# Mutations at the interface of a nanobody designed against a colicin

Target, a colicin from Pseudomonadota: MFLNRLPDWLVVCFRVALLGEIYQEIRAIAVGYDEKGRVLIRYYLERDPTDLDWESVEVVATNVDAASSEVGISRIDVECLYVSGPLRGLPSLSGFVYARREFN

Starting binder, a nanobody (VHH): EVQLVESGGGLVQPGRSLTLSCAASGFTFGSPRSGWYRQAPGKQRELVAAIHGSDTKYADSVKGRFTISRDNAKNSIYLQMNSLRPEDTALYYCARRDRDGNRSTMVWGQGTQVTVSS

Computed backbone of the complex, before any changes:
Amino acid sequence: MFLNRLPDWLVVCFRVALLGEIYQEIRAIAVGYDEKGRVLIRYYLERDPTDLDWESVEVVATNVDAASSEVGISRIDVECLYVSGPLRGLPSLSGFVYARREFN
Amino acid sequence: EVQLVESGGGLVQPGRSLTLSCAASGFTFGSPRSGWYRQAPGKQRELVAAIHGSDTKYADSVKGRFTISRDNAKNSIYLQMNSLRPEDTALYYCARRDRDGNRSTMVWGQGTQVTVSS
């Protein structure tokens, strides 16, 4: 369903959308994109999601929407997931746009 | 299950003002992010304004002219549009997040037409 890579224009949108939005509890952000223009933004968090995390991912989704200059996003869905294992084992969807440096 | 109804659109002259309203019905848990989007003929739908709590975000093209607000008692959001220009002509949609477990998706209204023309 998701493509195996993010198109360059969408990567640029996330570069802009994530400025000032990363905080310590975010371990990684994966993005799914399909040929119908559906985007999924997934936070991988170090603890159970709170309302503030849901607010954060919605801000990022709004920023991506605002930064888009391409006819290619039909909708944006968002997810917040607590994960406890190594980042290397996490599904990347179409690709990560952020990964926290971890010393494990 | 959640339904959104927009109102307040119409034909106005450049420089005038309009207020759009969006009333939500149905059950929604939490305090989901809501917003206004617009689609002009031949263009993609674009964000106009979004609100969650006291946090607001605006498209660059409308900053200083448009103001989004929320009335929790009426389960409604509003868009005050001042100094309207012909390029603001579009179908305006209200949108709200609906969360189901670990995923949140957008719910859309039917839209209300705003036409700015002499």

The site comprised a target helix bearing Trp54, Glu58, Val59, Thr62 and Asp65, and a strand running from Arg75 to Leu81. The binder's CDR1, CDR2 and framework met the helix, while CDR3 reached both helix and strand. Numbering is sequential along each chain and follows no antibody scheme.

All structures were predicted, and each effect came from comparing computed interfaces, with nothing measured experimentally.

## Alanine in place of Ser104

In CDR3, Ser104 rested against the target's Trp54, hydrogen-bonded to Glu58 and paired backbone to backbone with Val78. The alanine variant ranked higher and became the running best.

Alanine gave up the Glu58 bond but kept the other contacts. Among the gains elsewhere, binder Met106 formed a backbone hydrogen bond with target Asp77. The hydroxyl appeared dispensable, and a smaller side chain may have let the loop settle against the strand.

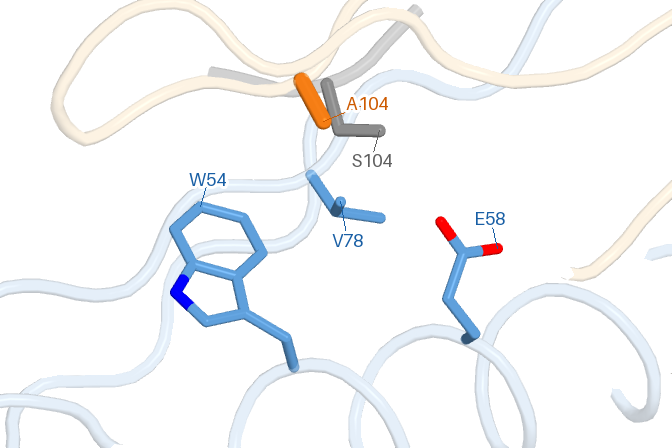
Alanine (orange) in place of binder Ser104 (gray), with target Trp54, Glu58 and Val78 in blue. Throughout, dashed lines are the polar contacts of just the one model drawn; the description keeps to bonds found in a majority of the models.

## Arginine in place of Asp55

Asp55, in CDR2, had no consistent partner on the target. Arginine was predicted to destabilize the complex, and aspartate stayed.

The new side chain lay against target Val59, but the bond from binder Met106 to target Asp77 disappeared, as did the packing of binder Tyr37 against target Asp65. Binder Arg33 had also been touching Val59, so two nearby positive charges may have unsettled the fit.

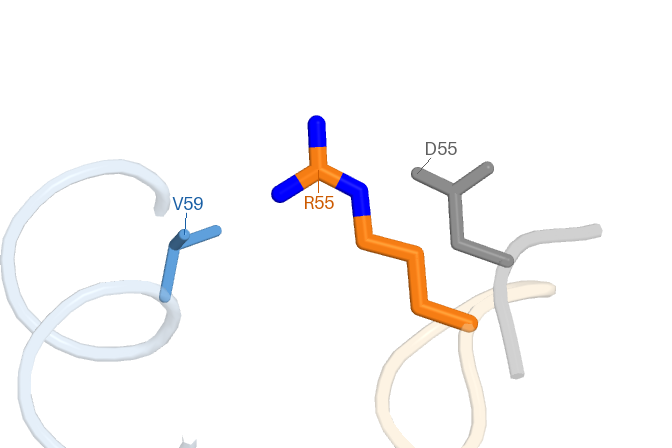
Arginine in place of binder Asp55, with target Val59.

## Glutamate in place of Arg33, aspartate in place of Arg99

Arg33, in CDR1, contacted the target's Glu58 and Val59. Arg99, in CDR3, leaned on target Trp54 and formed a salt bridge with Asp51. The calculation strongly disfavored the pair, which was dropped.

The binder could no longer be placed reliably. Two charge reversals facing an acidic surface probably caused repulsion, though neither was tested alone.

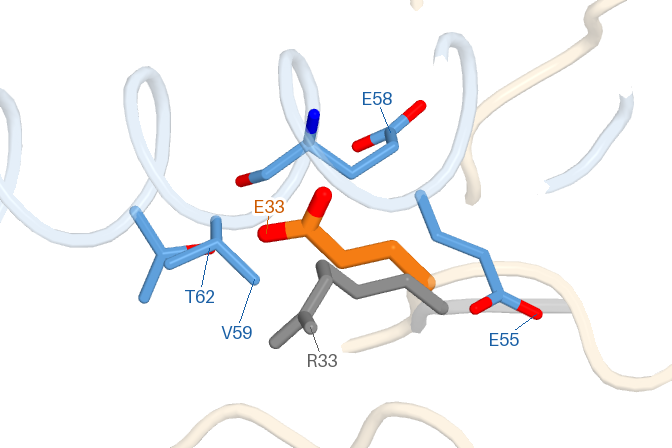
Glutamate in place of binder Arg33, superimposed on the earlier design's pose, with target Glu55, Glu58, Val59 and Thr62.

## Glutamine in place of Met106

Met106, in CDR3, lay along the target's Arg75 and Ile76 and made a backbone hydrogen bond with Asp77. Glutamine was predicted to be beneficial and was carried forward.

It kept the Arg75 and Asp77 contacts and added a hydrogen bond to the Ile76 backbone, while binder Lys57 and Arg97 lost some packing against the helix. An amide likely suited this spot because it can satisfy polar groups along a strand's edge.

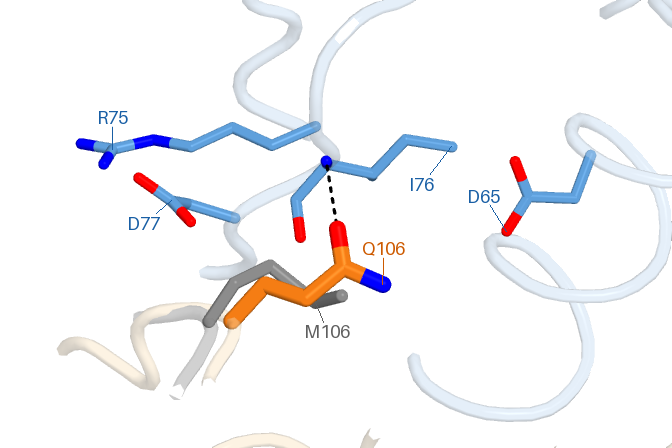
Glutamine in place of binder Met106, with target Arg75, Ile76 and Asp77.

## Leucine in place of Gly101

Gly101, in CDR3, only grazed the target's Trp54. Leucine was predicted to be neutral, so glycine remained.

The larger side chain engaged Trp54 no further, suggesting that its hydrophobic surface had nothing to cover.

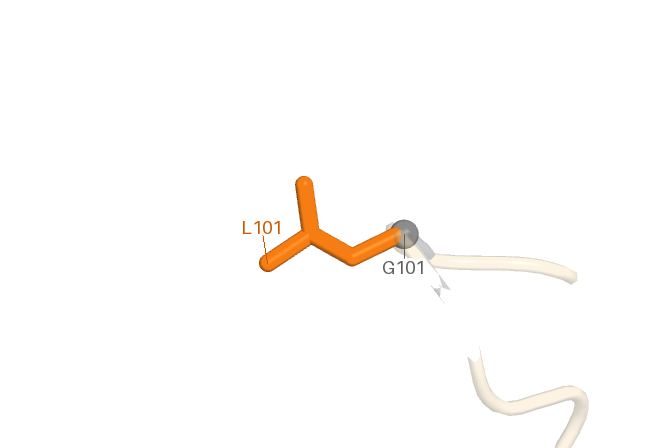
Leucine in place of binder Gly101, with no target residue near enough to draw.

## Asparagine in place of Arg99, alanine in place of Gly101

Arg99 sat against the target's Trp54, which Gly101 hardly reached. This variant ranked far lower than the running best and was set aside.

Its position on the target was too uncertain to assign contacts. Since position 101 had tolerated leucine, the likelier cause was the loss of arginine, whose long, flat-tipped side chain can lie across an aromatic ring.

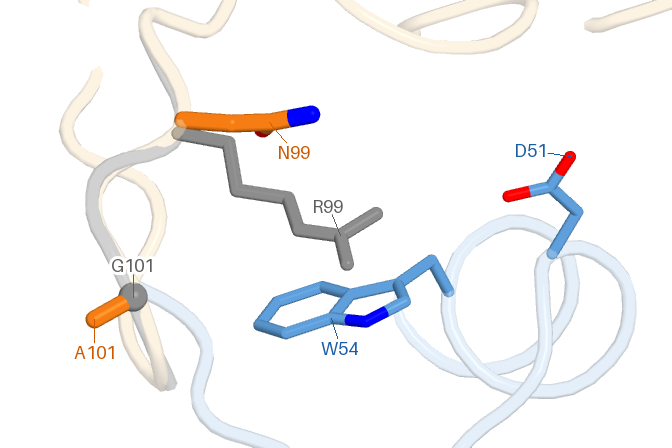
Asparagine in place of binder Arg99 and alanine in place of Gly101, with target Asp51 and Trp54.

## Glutamine in place of Lys57

In CDR2, Lys57 touched the target's Thr62 and hydrogen-bonded to Asn63. The glutamine variant ranked about level with the running best and was not kept.

Glutamine merely skimmed target Thr62, Asn63 and Ala66, which suggested that the lysine's contacts contributed little.

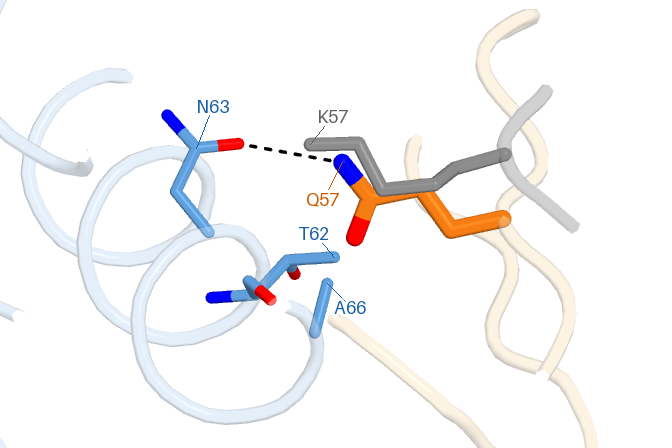
Glutamine in place of binder Lys57, with target Thr62, Asn63 and Ala66.

## Arginine in place of both Gly101 and Gln106

Gly101 lay at the fringe of the target's Trp54, while Gln106 held the target strand at Arg75, Ile76 and Asp77. Together the mutations were predicted to be highly deleterious, and neither was retained.

No dependable binding arrangement emerged. Arginine at 106 may have been repelled by target Arg75, although a contribution from position 101 could not be excluded.

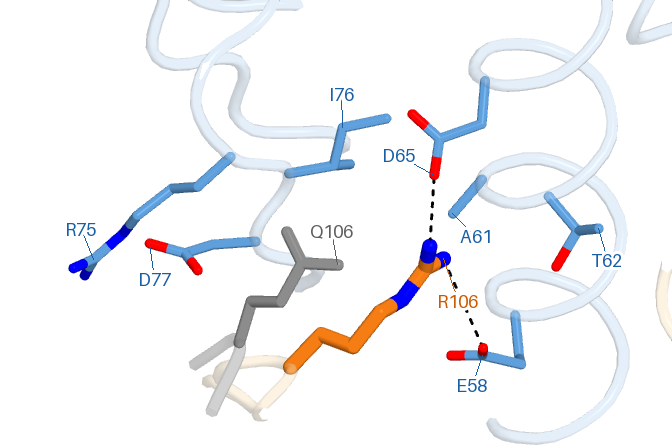
Arginine in place of binder Gln106, with target residues including Asp65, Arg75, Ile76 and Asp77.

## Tyrosine in place of Arg97, tryptophan in place of Gly101

Arg97, in CDR3, spanned the site, forming a salt bridge with target Glu58, a hydrogen bond to the Ile76 backbone and close contacts with Ile76 and Val78. Gly101 scarcely met target Trp54. The variant was predicted to bind more weakly, leaving the running best unchanged.

Tyrosine kept the hydrogen bond and touched Glu58 and Val78, but could not form the salt bridge. Tryptophan stayed peripheral, and binder Gln106 lost its packing against target Arg75. The cost may have come from accommodating bulky rings, from the lost charge, or both.

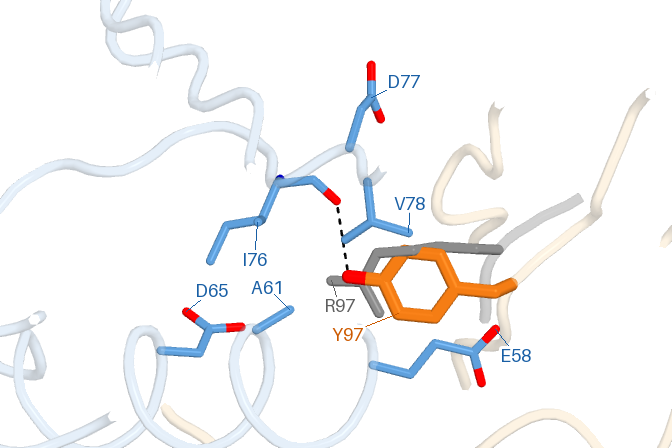
Tyrosine in place of binder Arg97, with target Glu58, Ile76 and Val78.

## Histidine in place of Arg97, threonine in place of Asn102

Arg97 linked the target's Glu58 to its strand. Asn102, also in CDR3, paired with the backbone of target Cys80 and rested on Leu81. The calculation showed no clear preference, and the running best stood.

Histidine touched Glu58 and retained the bond to target Ile76, while threonine reproduced the asparagine's contacts. Binder Arg33 gained a backbone hydrogen bond with Glu58 and a salt bridge with target Asp65, perhaps offsetting the salt bridge lost at 97.

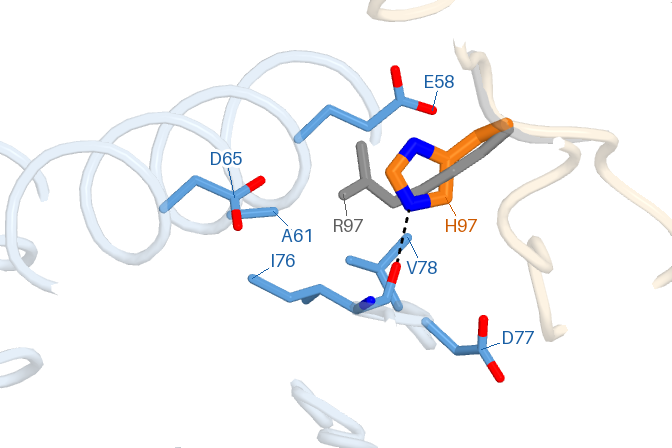
Histidine in place of binder Arg97, with target Glu58, Asp65, Ile76 and Val78.

## Leucine in place of Arg97, asparagine in place of Ala104

Arg97 bonded to the target's Glu58 and Ile76, and Ala104 paired with the backbone of target Val78. These mutations were predicted to destabilize the complex severely and were discarded.

The modelled placement was unreliable. Unlike arginine, tyrosine or histidine, leucine has no side-chain group that could hydrogen-bond to Ile76, and asparagine may have crowded position 104. Either could have been responsible.

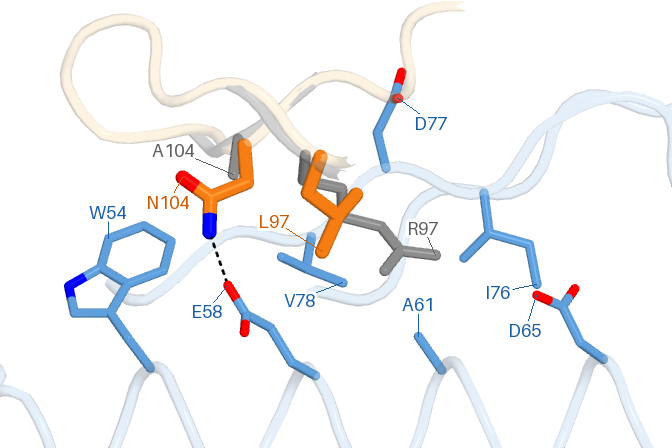
Leucine in place of binder Arg97 and asparagine in place of Ala104, with target Trp54, Glu58, Ile76 and Val78.

## Tyrosine in place of Arg33, arginine in place of Asp55

Arg33 lay across the target's Glu58, Val59 and Thr62, while binder Asp55 still lacked a steady partner. The calculation favored this variant, and both mutations entered the running best.

Tyrosine sat against Glu58, and the new arginine just brushed Val59. Binder His52 and Arg97 gained packing against the helix, although Lys57 lost its bond to target Asn63. Arginine at 55 had ranked lower while Arg33 was present, so removing that neighboring charge may have made it acceptable. Tyrosine could also have supplied the whole gain.

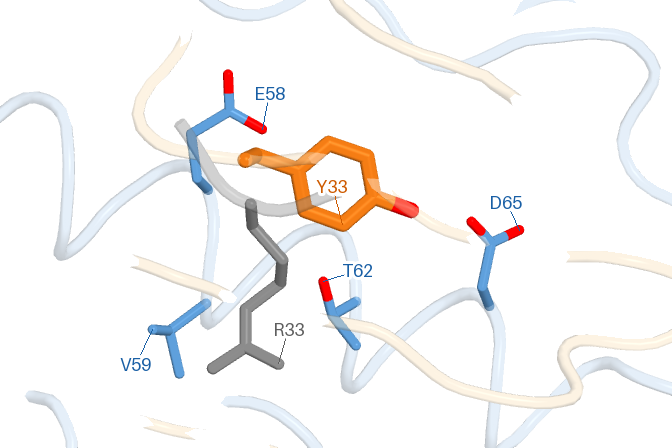
Tyrosine in place of binder Arg33, with target Glu58, Val59, Thr62 and Asp65.

## Phenylalanine in place of Asn102

Asn102 contacted the target's Leu81 and the backbone of Cys80. Predicted binding was essentially unchanged with phenylalanine, which was not adopted.

Both contacts persisted, and the ring also reached target Glu79. This position seemed to work mainly through its backbone.

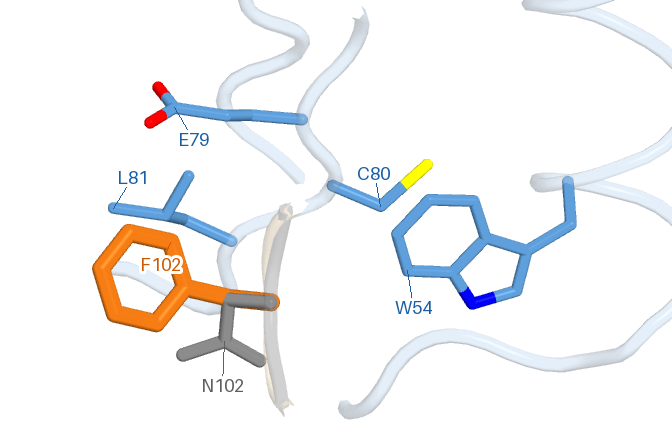
Phenylalanine in place of binder Asn102, with target Glu79, Cys80 and Leu81.

## Valine in place of His52, histidine in place of Arg103

His52, in CDR2, touched the target's Glu58, Val59 and Thr62, hydrogen-bonding to Thr62 and the Glu58 backbone. Arg103, in CDR3, contacted target Leu40 and formed a salt bridge with Glu79, but sat near target Arg42. Predicted to bind more tightly, this variant became the running best.

Valine nestled against Glu58 and Val59, and histidine both touched and hydrogen-bonded to target Asp77 and Glu79. Binder Pro32 met target Glu55, and binder Lys57 regained its bond to target Asn63. Relief of repulsion from Arg42 and a compact fit on the helix were both plausible reasons, but the mutations were not separated.

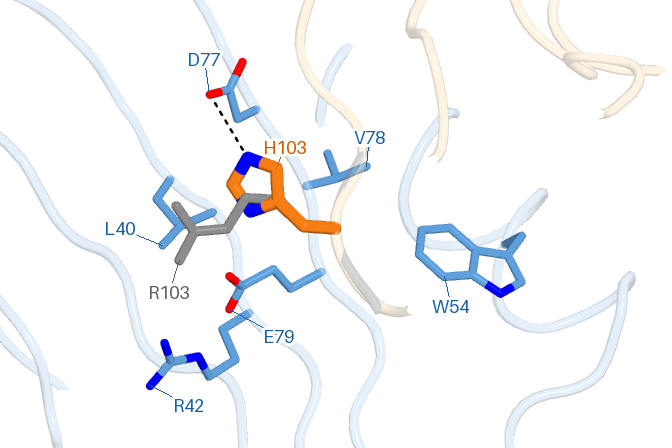
Histidine in place of binder Arg103, with target Leu40, Arg42, Asp77 and Glu79.

## Proline in place of Asn102

Asn102 still paired with the target's Cys80 and leaned on Leu81. Proline ranked about the same, and asparagine was retained.

Both contacts survived. Proline has no backbone NH, so the Cys80 bond presumably used the binder's carbonyl oxygen, which any residue can supply.

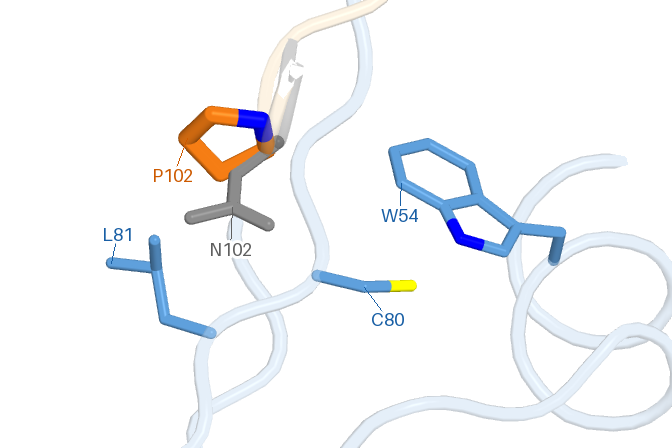
Proline in place of binder Asn102, with target Trp54, Cys80 and Leu81.

## Glycine in place of Asn102, tryptophan in place of Gln106

These residues held opposite ends of the target strand, Asn102 at Cys80 and Leu81, and Gln106 at Arg75 through Asp77. The variant ranked much lower and was not carried forward.

Glycine kept the Cys80 bond but lost Leu81, while tryptophan still contacted Arg75, Ile76 and Asp77. Binder His103 lost its bond to Asp77 and binder Arg97 its packing against Ile76, although Arg99 gained a salt bridge with target Asp51. Added flexibility or bulk may have disturbed CDR3, but the contacts did not fully explain so large a drop.

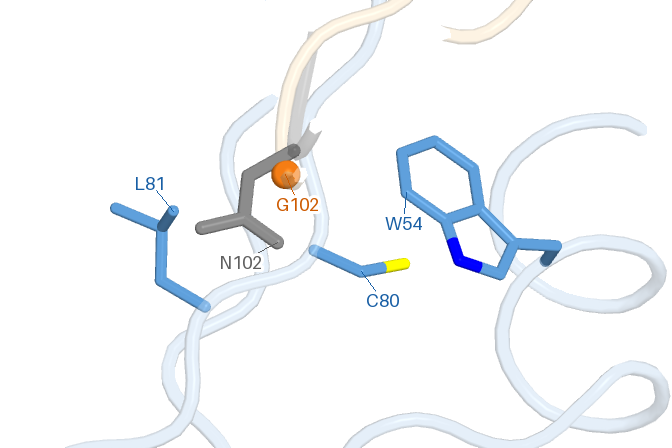
Glycine in place of binder Asn102, with target Trp54, Cys80 and Leu81.

## The final design

The highest-ranked sequence: EVQLVESGGGLVQPGRSLTLSCAASGFTFGSPYSGWYRQAPGKQRELVAAIVGSRTKYADSVKGRFTISRDNAKNSIYLQMNSLRPEDTALYYCARRDRDGNHATQVWGQGTQVTVSS

It differed from the start at Tyr33, Val52, Arg55, His103, Ala104 and Gln106, and ranked far higher, with a confidently predicted interface. In this model, binder Arg55 formed a salt bridge with target Glu21, and the framework's Tyr37, Leu47 and Gln44 together covered target Asp65, Ala66 and Val71.

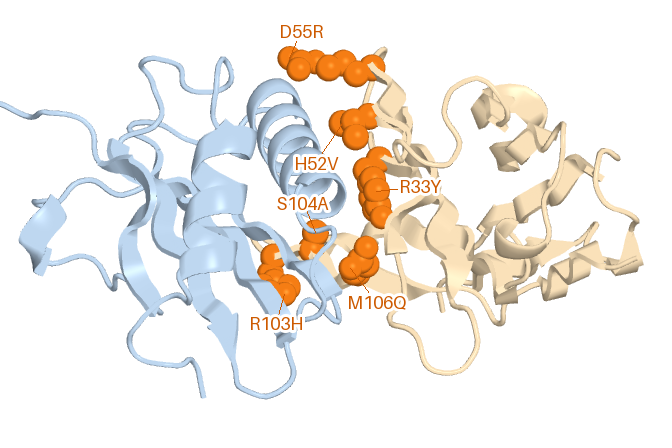
The whole final complex, with the target pale blue, the binder pale orange and side chains that differ from the start as orange spheres.

## What this target wants from a binder

Along the target strand, the predictions favored a CDR3 whose backbone bonded to Cys80, Val78 and Asp77 through binder positions 102, 104 and 106. The preferred side chains were a small alanine at 104 and a hydrogen-bonding glutamine at 106. Position 97 appeared to need a hydrogen-bond donor for target Ile76, with arginine or histidine serving, and arginine at 99 seemed to suit target Trp54.

On the helix, the calculation favored tyrosine at binder position 33 together with arginine at 55. It also favored compact valine at 52, paired with histidine at 103 facing the strand's acidic residues. Single substitutions at binder positions 57, 101 and 102 made little difference.

The predictions disfavored arginine at 55 while Arg33 remained, and large aromatics at 97 and 101 together. The steepest losses all came from paired mutations, so individual blame was uncertain. They argued against acidic residues at 33 and 99, shortening Arg99, leucine at 97 with a larger residue at 104, and arginine or tryptophan at 106, the latter tested alongside glycine at 102.